# Designing an antibody Fv against Veg protein

## The starting design

The target is Veg protein from Tissierellia bacterium, possibly a single domain of it. The binder is an antibody Fv with a heavy chain (HC) and a light chain (LC). All structures and outcomes here are model predictions that no experiment has tested.

Target sequence: MNTVKTLQDIRRTMEDLIGEQVQLRTDKGRKRIIIKEGIVTATYPSLFVVDVGEGSRERMVSFSYADIVTETVIVTLLHGEMPQ

Starting design: VH: DVQLQESGPSLVKPSQTLSLTCSVTGDSVTSGAWSWIRKFPGNRLEYMGYVRVSGKTYYNPSLKSRISITRDTSKNQYYLDLNSVTTEDTATYYCANRGLYYWGQGTLVTVSA VL: DIVLTQSPATLSVTPGNSVSLSCRASQSVSTFLHWYQQKSHESPRLLIKFADTLMSGIPSRFSGSGSGTDFTLSINSVETEDFGMYFCQQMSSRNLTFGGGTKLEIK

The predicted pose of the binder on its target:
């Protein structure tokens, strides 16, 4: 039986990552894994925002907290403990 | 948008505590992570530390025994306390968010007898 | 701590000419390297984030390149408003560090 975090627990975790450097690993299906690195800039009631550099263009990406629950996105802290 | 403004004394005597305030507008102080940075004469910048949304802090190891960063949610402010100052703590002090996208105007603090 | 070494310390240039400013990190910072401009009596202004991503409102004559340990800020056709201090800053570690700066001044 797996331990399941509530969406509220995940939101609190992401709120405490504001300003931190993270890796985002997303599974797009068809074995497509996309890895991006950035800084968590903001959280909202249902989603969080990461500023990722992408060439010469500013890019903000967002994910829901449910995306973390389903492991659609895995967020890893780049210079501390590596949450799974 | 977020705006930050430093306030506090411009002159502090050696051995005293340097205490500064950063007033935050356009965001809640408990919804972000907030930093202090200082710039010494001669243009050297030093990151001092930050407070996270949870209230947990990180301090530059060079300042760990002397620095404290705290918040007051009712005033929407966060604070720097630097204990036991010397003339080497003379600098312009900036508040900023953790990502350093937003900076205050800076305030010069001189430590002199 | 990650040490950032900027060179040259001072760069004298005639407006209209192009320059490159160097920042070298003591260990890899990946692309977590940012560039700031600071003019007299002003706060630092973020020009470029993540080594090469130009901030909104910054003129296109500014560009950045590099990853890992070696980074360059380039200014194509320097204008008079560009004179001032330029700092690199890394955000690969919890303790953010800055380079010692390059002063860009009129020749």
């Amino acid at each position: 039986m797996n331990t399941v975090k509530t969406l509220q627990d995940i939101r609190r975790t992401m709120e405490d990552l504001i300003g931190e450097q993270v890796q985002l690993r997303t599974d797009k299906g068809r074995k497509r894994i996309i890895i991006k690195e950035g800084i968590v800039t903001a959280t909202y009631p249902s989603l969080f925002v990461v500023d990722v550099g992408e060439g010469s263009r500013e890019r903000m990406v967002s994910f829901s907290y449910a995306d973390i629950v389903t492991e659609t996105v895995i967020v890893t802290l780049l210079h501390g403990e590596m949450p799974q | 948008d977020v705006q930050l403004q430093e306030s506090g004394p411009s002159l502090v005597k050696p051995s005293q505590t340097l205490s500064l305030t950063c007033s935050v507008t356009g965001d809640s102080v408990t919804s972000g992570a907030w930093s202090w940075i200082r710039k010494f004469p001669g243009n050297r910048l030093e990151y001092m530390g930050y407070v996270r949304v949870s209230g947990k802090t990180y301090y530059n190891p060079s300042l760990k025994s002397r620095i404290s960063i705290t918040r007051d949610t009712s005033k929407n402010q966060y604070y720097l306390d630097l204990n036991s100052v010397t003339t080497e703590d003379t600098a312009t002090y900036y508040c900023a968010n953790r990502g350093l996208y937003y900076w205050g105007q800076g305030t010069l603090v001189t430590v002199s007898a | 701590d990650i040490v950032l070494t900027q060179s040259p310390a001072t760069l004298s240039v005639t407006p209209g000419n192009s320059v490159s400013l160097s920042c070298r990190a003591s260990q890899s910072v990946s692309t977590f390297l940012h560039w700031y401009q600071q003019k007299s009596h002003e706060s630092p202004r973020l020009l470029i984030k993540f080594a090469d991503t130009l901030m909104s409102g910054i003129p296109s004559r500014f560009s950045g390149s590099g990853s890992g340990t070696d980074f360059t800020l380039s200014i194509n056709s320097v204008e008079t408003e560009d004179f001032g201090m330029y700092f690199c800053q890394q955000m690969s570690s919890r303790n953010l560090t800055f380079g010692g700066g390059t002063k860009l001044e009129i020749k």

Residues are numbered sequentially along each chain rather than by an antibody scheme. Binder residues carry HC or LC, and all others belong to the target.

The HC sits over the end of a helix and the stretch that follows, from Glu15 to Glu20, with HC Tyr101 reaching across to Asp51. The LC covers neighbouring strands and loops. LC Phe32, LC Phe50 and LC Met91 lie around Gln21, Gly38 and Ile39, while LC Lys49 pairs with Asp51 and Glu58.

Each design makes one replacement in the working design, the best so far, and is compared with it.

## LC CDR3 near Gln21 and His79

LC S92Y replaces a serine that only grazes Gln21 and His79. The design ranks better and becomes the working design. The tyrosine rests against Leu78 and His79, and its backbone hydrogen-bonds to His79. Elsewhere, LC Phe32 picks up Ile39 and LC Arg94 forms a salt bridge with Glu20. A larger side chain probably covers surface that serine leaves open.

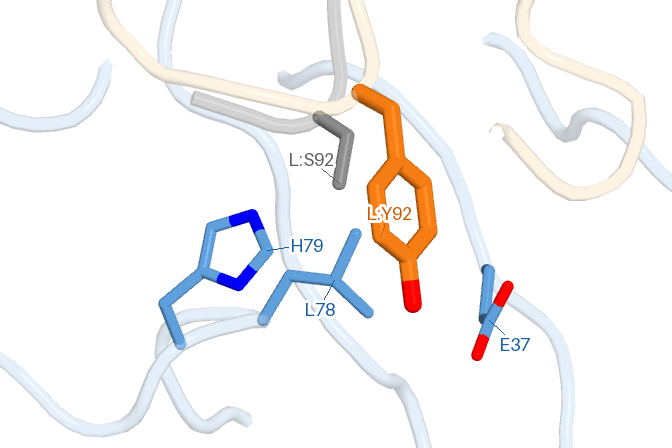
LC S92Y beside Glu37, Leu78 and His79, with the old side chain gray, the new one orange and target residues blue. Here and below, any dashes link polar atoms that lie close in one sampled model; the text follows the consensus of the predictions, so the two can differ.

Further along the loop, LC L96M changes a leucine in faint contact with Gln21. This design ranks worse. Methionine finds no consistent partner on the target, and LC Phe32 loses Ile39. The branched leucine may support the surrounding loops better than a flexible chain does.

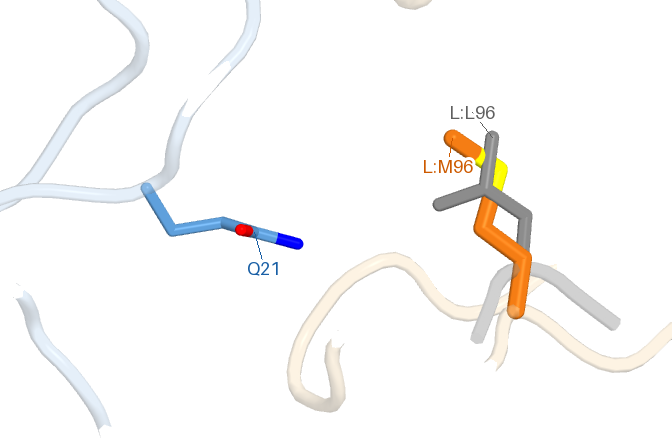
LC L96M and the target's Gln21.

## The CDR2 loops and HC CDR1

HC R52L acts on a CDR2 arginine that lies against Asp16 and Pro83 and forms a salt bridge with Asp16. The result ranks far worse, and the model cannot place the binder with confidence. Leucine is shorter and uncharged, so it likely leaves the acidic end of the helix without a suitable partner.

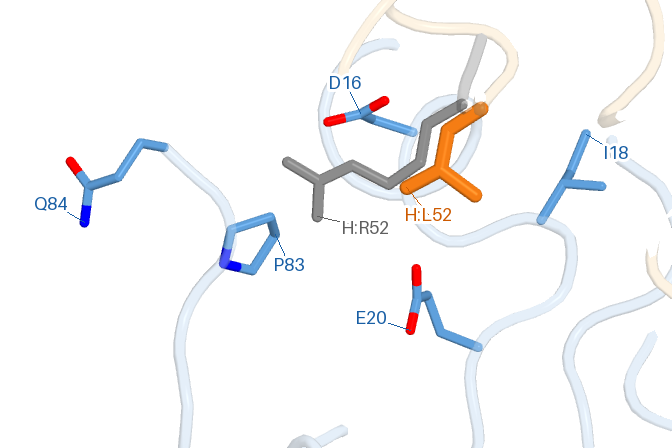
HC R52L laid onto the earlier pose, near Asp16, Glu20 and Pro83.

In LC CDR2, the ring replaced by LC F50N covers Ile39, Asp51, Val52 and Gly53. With asparagine, the design ranks far worse and has no reliable pose. A small polar amide presumably cannot stand in for a broad nonpolar face against Ile39 and the adjacent backbone.

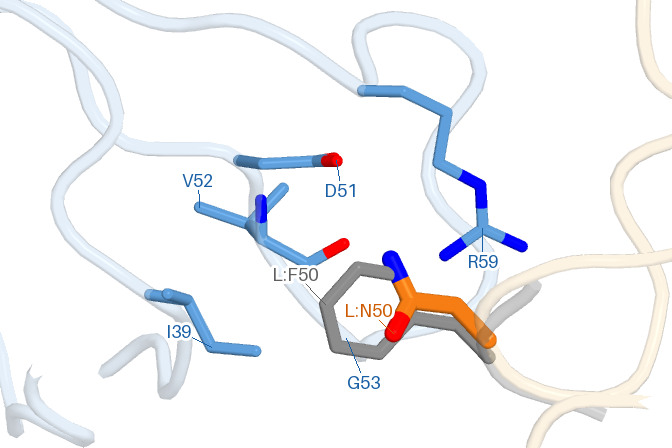
LC F50N laid onto the earlier pose, with Ile39, Asp51, Val52 and Gly53.

HC S31M lengthens a CDR1 serine that just reaches Ile18. The design ranks worse. Methionine makes no more of Ile18 than serine does, while HC Arg98 gains a hydrogen bond to Gln21 and LC Arg94 loses its salt bridge to Glu20. The extra nonpolar bulk seems to find nothing to cover.

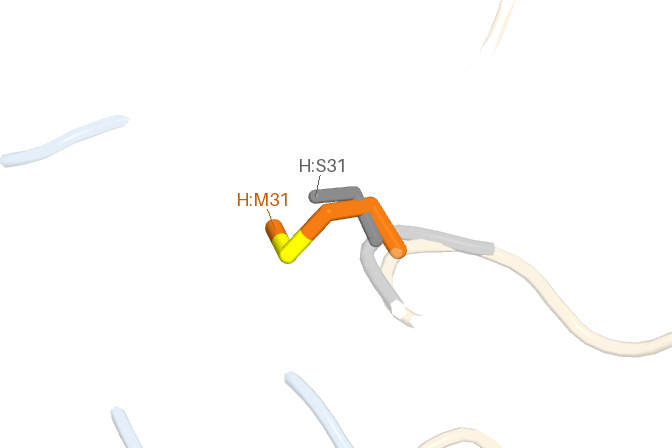
HC S31M, with no target residue close enough to be drawn.

HC Ser54, in CDR2, sits against Asp16 and hydrogen-bonds to it through both backbone and side chain. Its replacement, HC S54K, ranks far worse, leaving the binder's position uncertain. Lysine might seem a natural match for aspartate, but this close arrangement probably needs a short hydroxyl side chain more than another positive charge.

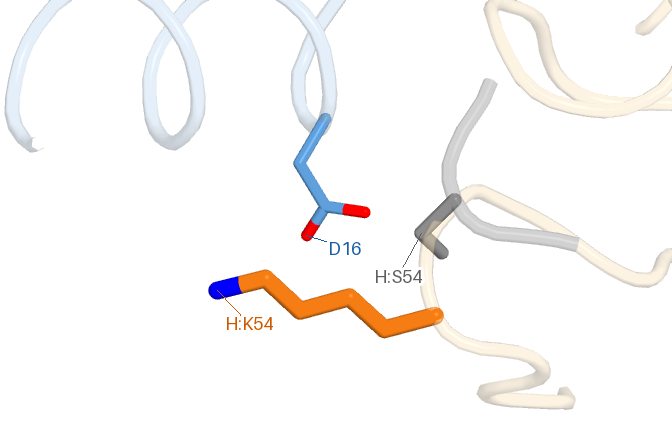
HC S54K beside Asp16.

HC Y50N changes a tyrosine in the same loop that leans on Glu20 and hydrogen-bonds to it. This design ranks far worse, and no dependable complex emerges. Asparagine can also donate hydrogen bonds, but it likely falls short of Glu20, and it has no ring to lay against it.

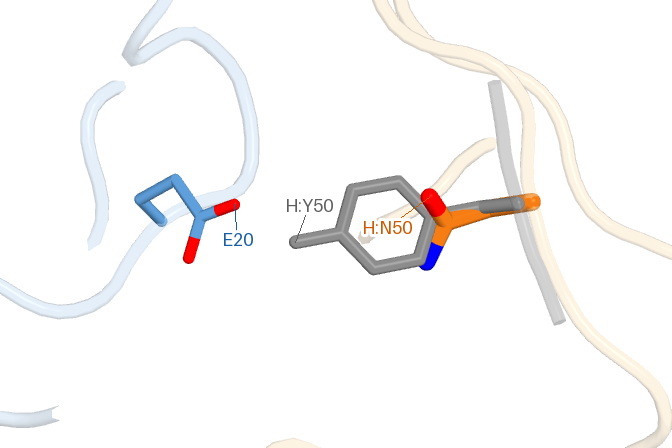
HC Y50N beside Glu20.

LC F50Y adds a hydroxyl to the ring that covers Ile39, Asp51, Val52 and Gly53. The design ranks far worse, without a trustworthy pose. The hydroxyl may crowd the site or be buried with no partner. Together with the asparagine result, this suggests a snug site that prefers a wholly nonpolar ring.

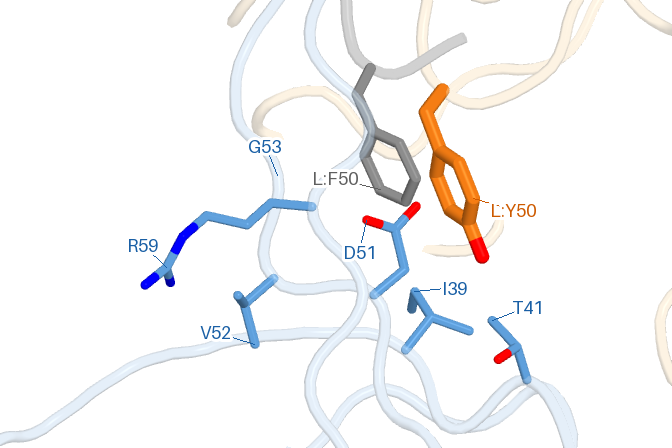
LC F50Y among Ile39, Thr41, Asp51, Val52 and Gly53.

## The LC framework at Asp51

LC K49Y replaces a framework lysine that touches Asp51 and forms a salt bridge with it. The outcome is a design that ranks far worse. The binder adopts a different pose, with the tyrosine against Tyr44, Pro45 and Leu47 and hydrogen-bonded to Ser46. The charge pair probably helps fix the original orientation, and contacts at another site do not make up for leaving it.

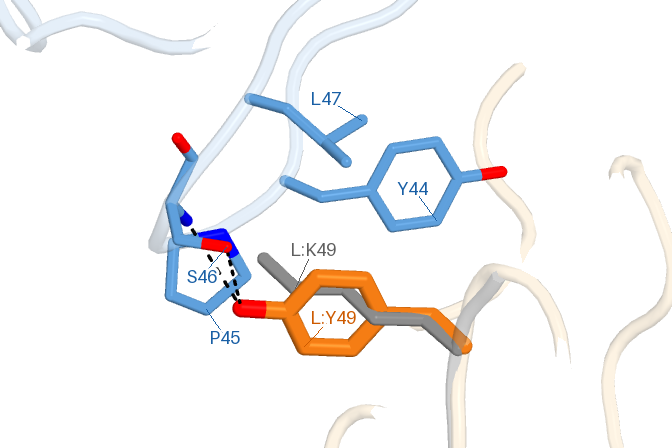
LC K49Y with the old binder laid onto the new pose, near Tyr44, Pro45, Ser46 and Leu47.

## LC CDR3 and CDR1 along the strands

LC M91Q changes a CDR3 methionine that lies across Gln21 and Ile39, with a backbone hydrogen bond to Gln21. The design ranks worse. Glutamine keeps these contacts, but others go: the hydrogen bonds from HC Arg98 to Gly19 and from LC Tyr92 to His79, and the LC Arg94 salt bridge to Glu20. Although similar in length, a polar amide may sit less comfortably on Ile39 and unsettle its neighbours.

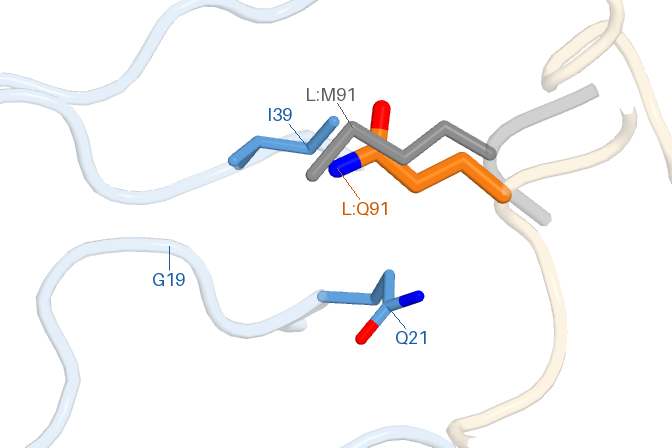
LC M91Q with Gly19, Gln21 and Ile39.

The CDR1 phenylalanine replaced in LC F32I spans Gln21, Glu37, Gly38, Ile39 and Leu78. Isoleucine ranks worse here. It merely brushes Glu37 and Leu78, and LC Arg94 loses Glu20. Being hydrophobic is apparently not enough, since a flat ring can lie over the surface at Gly38 in a way a branched chain cannot.

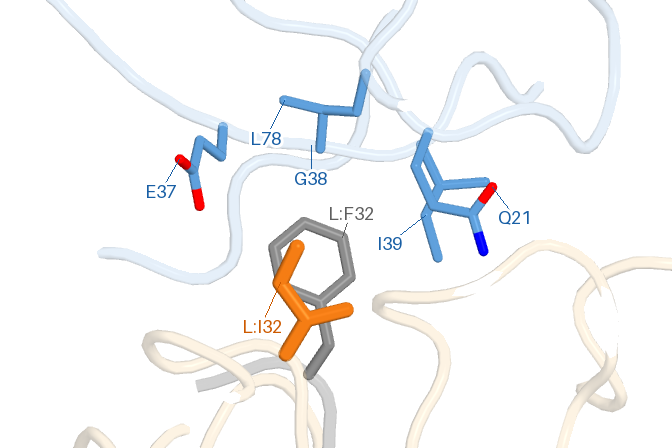
LC F32I with Gln21, Glu37, Gly38, Ile39 and Leu78.

Nearby, LC S30Y removes a serine that hydrogen-bonds to Glu37. This design ranks far worse. The tyrosine makes no lasting contact, LC Phe32 loses Ile39, and LC Arg94 loses Glu20. HC Val53 gains a backbone hydrogen bond to Asp16 and HC Arg98 a salt bridge to Glu20, without compensating. The tyrosine hydroxyl probably sits too far from the backbone to take over the serine's role.

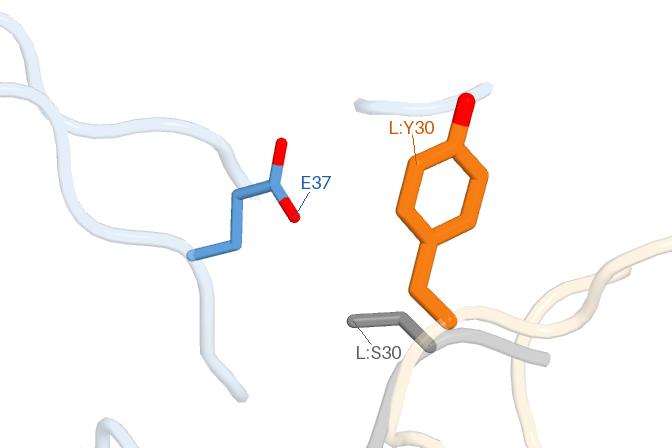
LC S30Y beside Glu37.

LC M91V puts a short, branched residue in place of the methionine on Gln21 and Ile39. It ranks far worse, and the model settles on no convincing pose. Valine keeps the nonpolar character but probably lacks the reach, and branching next to the backbone may disturb the loop.

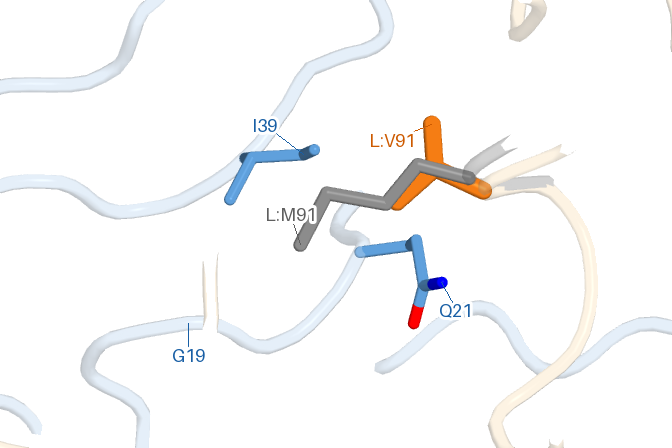
LC M91V with Gly19, Gln21 and Ile39.

LC M91P replaces the same methionine, whose backbone bonds to Gln21 while its side chain meets Gln21 and Ile39. The design ranks worse. Proline still touches Ile39 but loses Gln21, consistent with its lack of a backbone NH, and the LC Arg94 salt bridge disappears. The contacts do not explain why it costs less than valine.

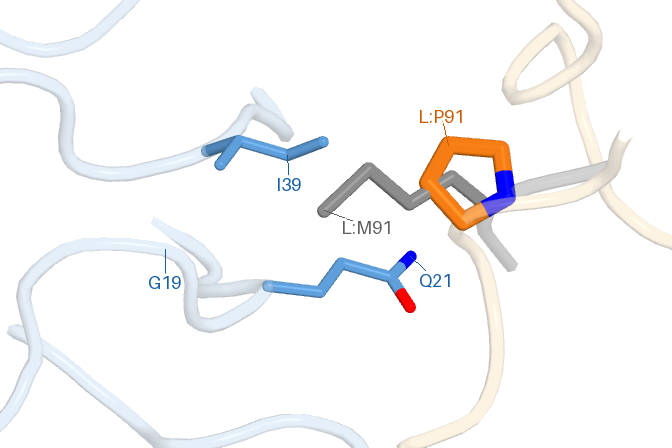
LC M91P with Gly19, Gln21 and Ile39.

LC S93V alters a CDR3 serine that hydrogen-bonds to Gln21 through its backbone. The replacement ranks worse. Valine preserves that bond and adds contact with His79, so the contacts offer no explanation. The loop may simply prefer a small polar residue here.

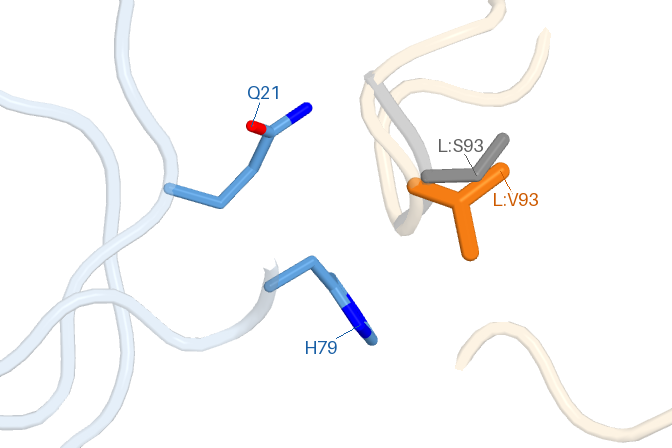
LC S93V with Gln21 and His79.

## The CDR3 loops and HC CDR1

HC G99Q gives a side chain to a CDR3 glycine that has no regular contact with the target. This design ranks better and takes over as the working design, retaining LC S92Y. The glutamine settles against Gly19. It likely fills space left where glycine faces glycine, and it may also make the loop less flexible.

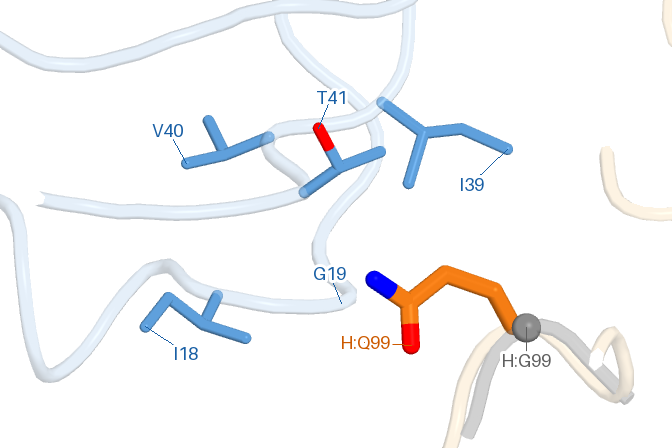
HC G99Q with Ile18, Gly19, Ile39, Val40 and Thr41.

LC Y92I replaces the tyrosine resting on Leu78 and His79. The design ranks about the same, so tyrosine stays. Isoleucine makes only glancing contact with Gln21, Leu78 and His79. The advantage over serine may therefore come from general bulk or loop shape, with no strict need for an aromatic ring.

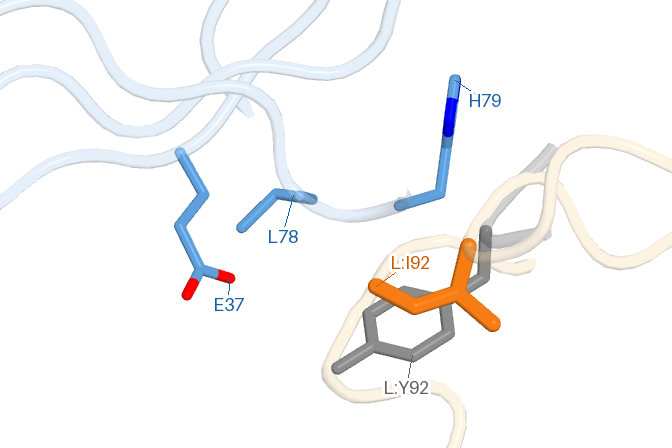
LC Y92I with Glu37, Leu78 and His79.

HC G32N changes a CDR1 glycine that lightly touches Ile18. The ranking is essentially unchanged, and the replacement is not carried forward. Asparagine touches Ile18 just as lightly, suggesting that there is room for it but little to gain.

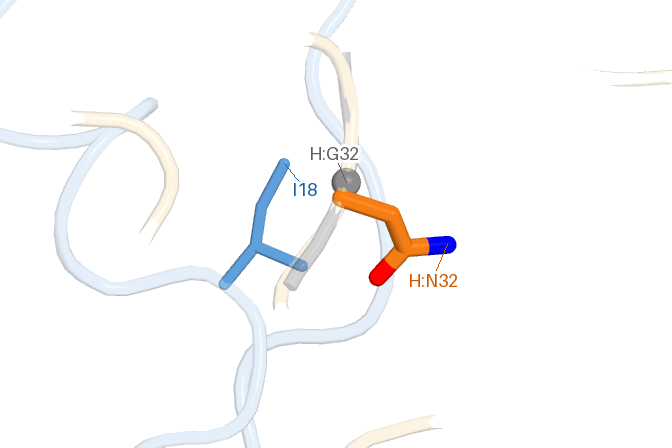
HC G32N beside Ile18.

## The resulting design

The best design overall combines LC S92Y and HC G99Q. It ranks far better than the start, and its predicted interface is moderately confident.

Final design: VH: DVQLQESGPSLVKPSQTLSLTCSVTGDSVTSGAWSWIRKFPGNRLEYMGYVRVSGKTYYNPSLKSRISITRDTSKNQYYLDLNSVTTEDTATYYCANRQLYYWGQGTLVTVSA VL: DIVLTQSPATLSVTPGNSVSLSCRASQSVSTFLHWYQQKSHESPRLLIKFADTLMSGIPSRFSGSGSGTDFTLSINSVETEDFGMYFCQQMYSRNLTFGGGTKLEIK

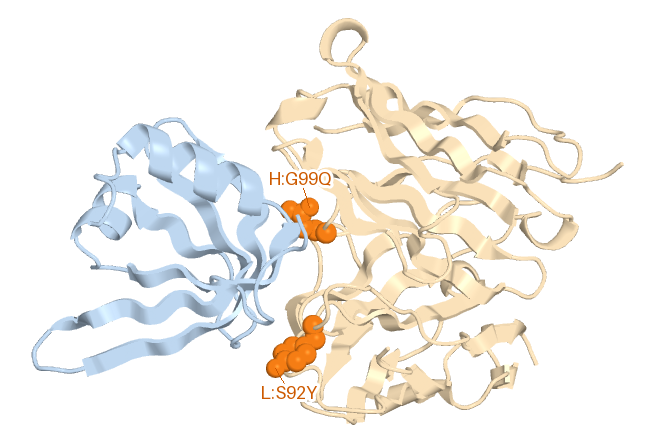
The whole final complex, with the target pale blue, the binder pale orange and side chains that differ from the start as orange spheres.

## What the target wants from a binder

The predictions favor a nonpolar centre over Gln21, Gly38 and Ile39. That means phenylalanine at LC 32 and LC 50, where even an added hydroxyl is poorly tolerated, and a long, flexible methionine at LC 91.

Around this centre, they favor closely fitted partners for the target's acidic residues. Asp16 takes HC Arg52 and the small HC Ser54, Glu20 takes the long reach of HC Tyr50, Glu37 takes LC Ser30, and Asp51 takes the positive charge of LC Lys49.

The modelled gains come at positions where a small residue makes little contact: glutamine at HC 99 against Gly19, and tyrosine at LC 92 by Leu78 and His79, where isoleucine does about as well. Extra size is no general remedy, as it does harm at HC 31 and nothing at HC 32. The predictions argue against removing the charge pairs, enlarging hydrogen-bonding serines, or putting polar or shorter side chains in the centre. They also favor keeping LC Ser93 and LC Leu96, though neither side chain does much against the target.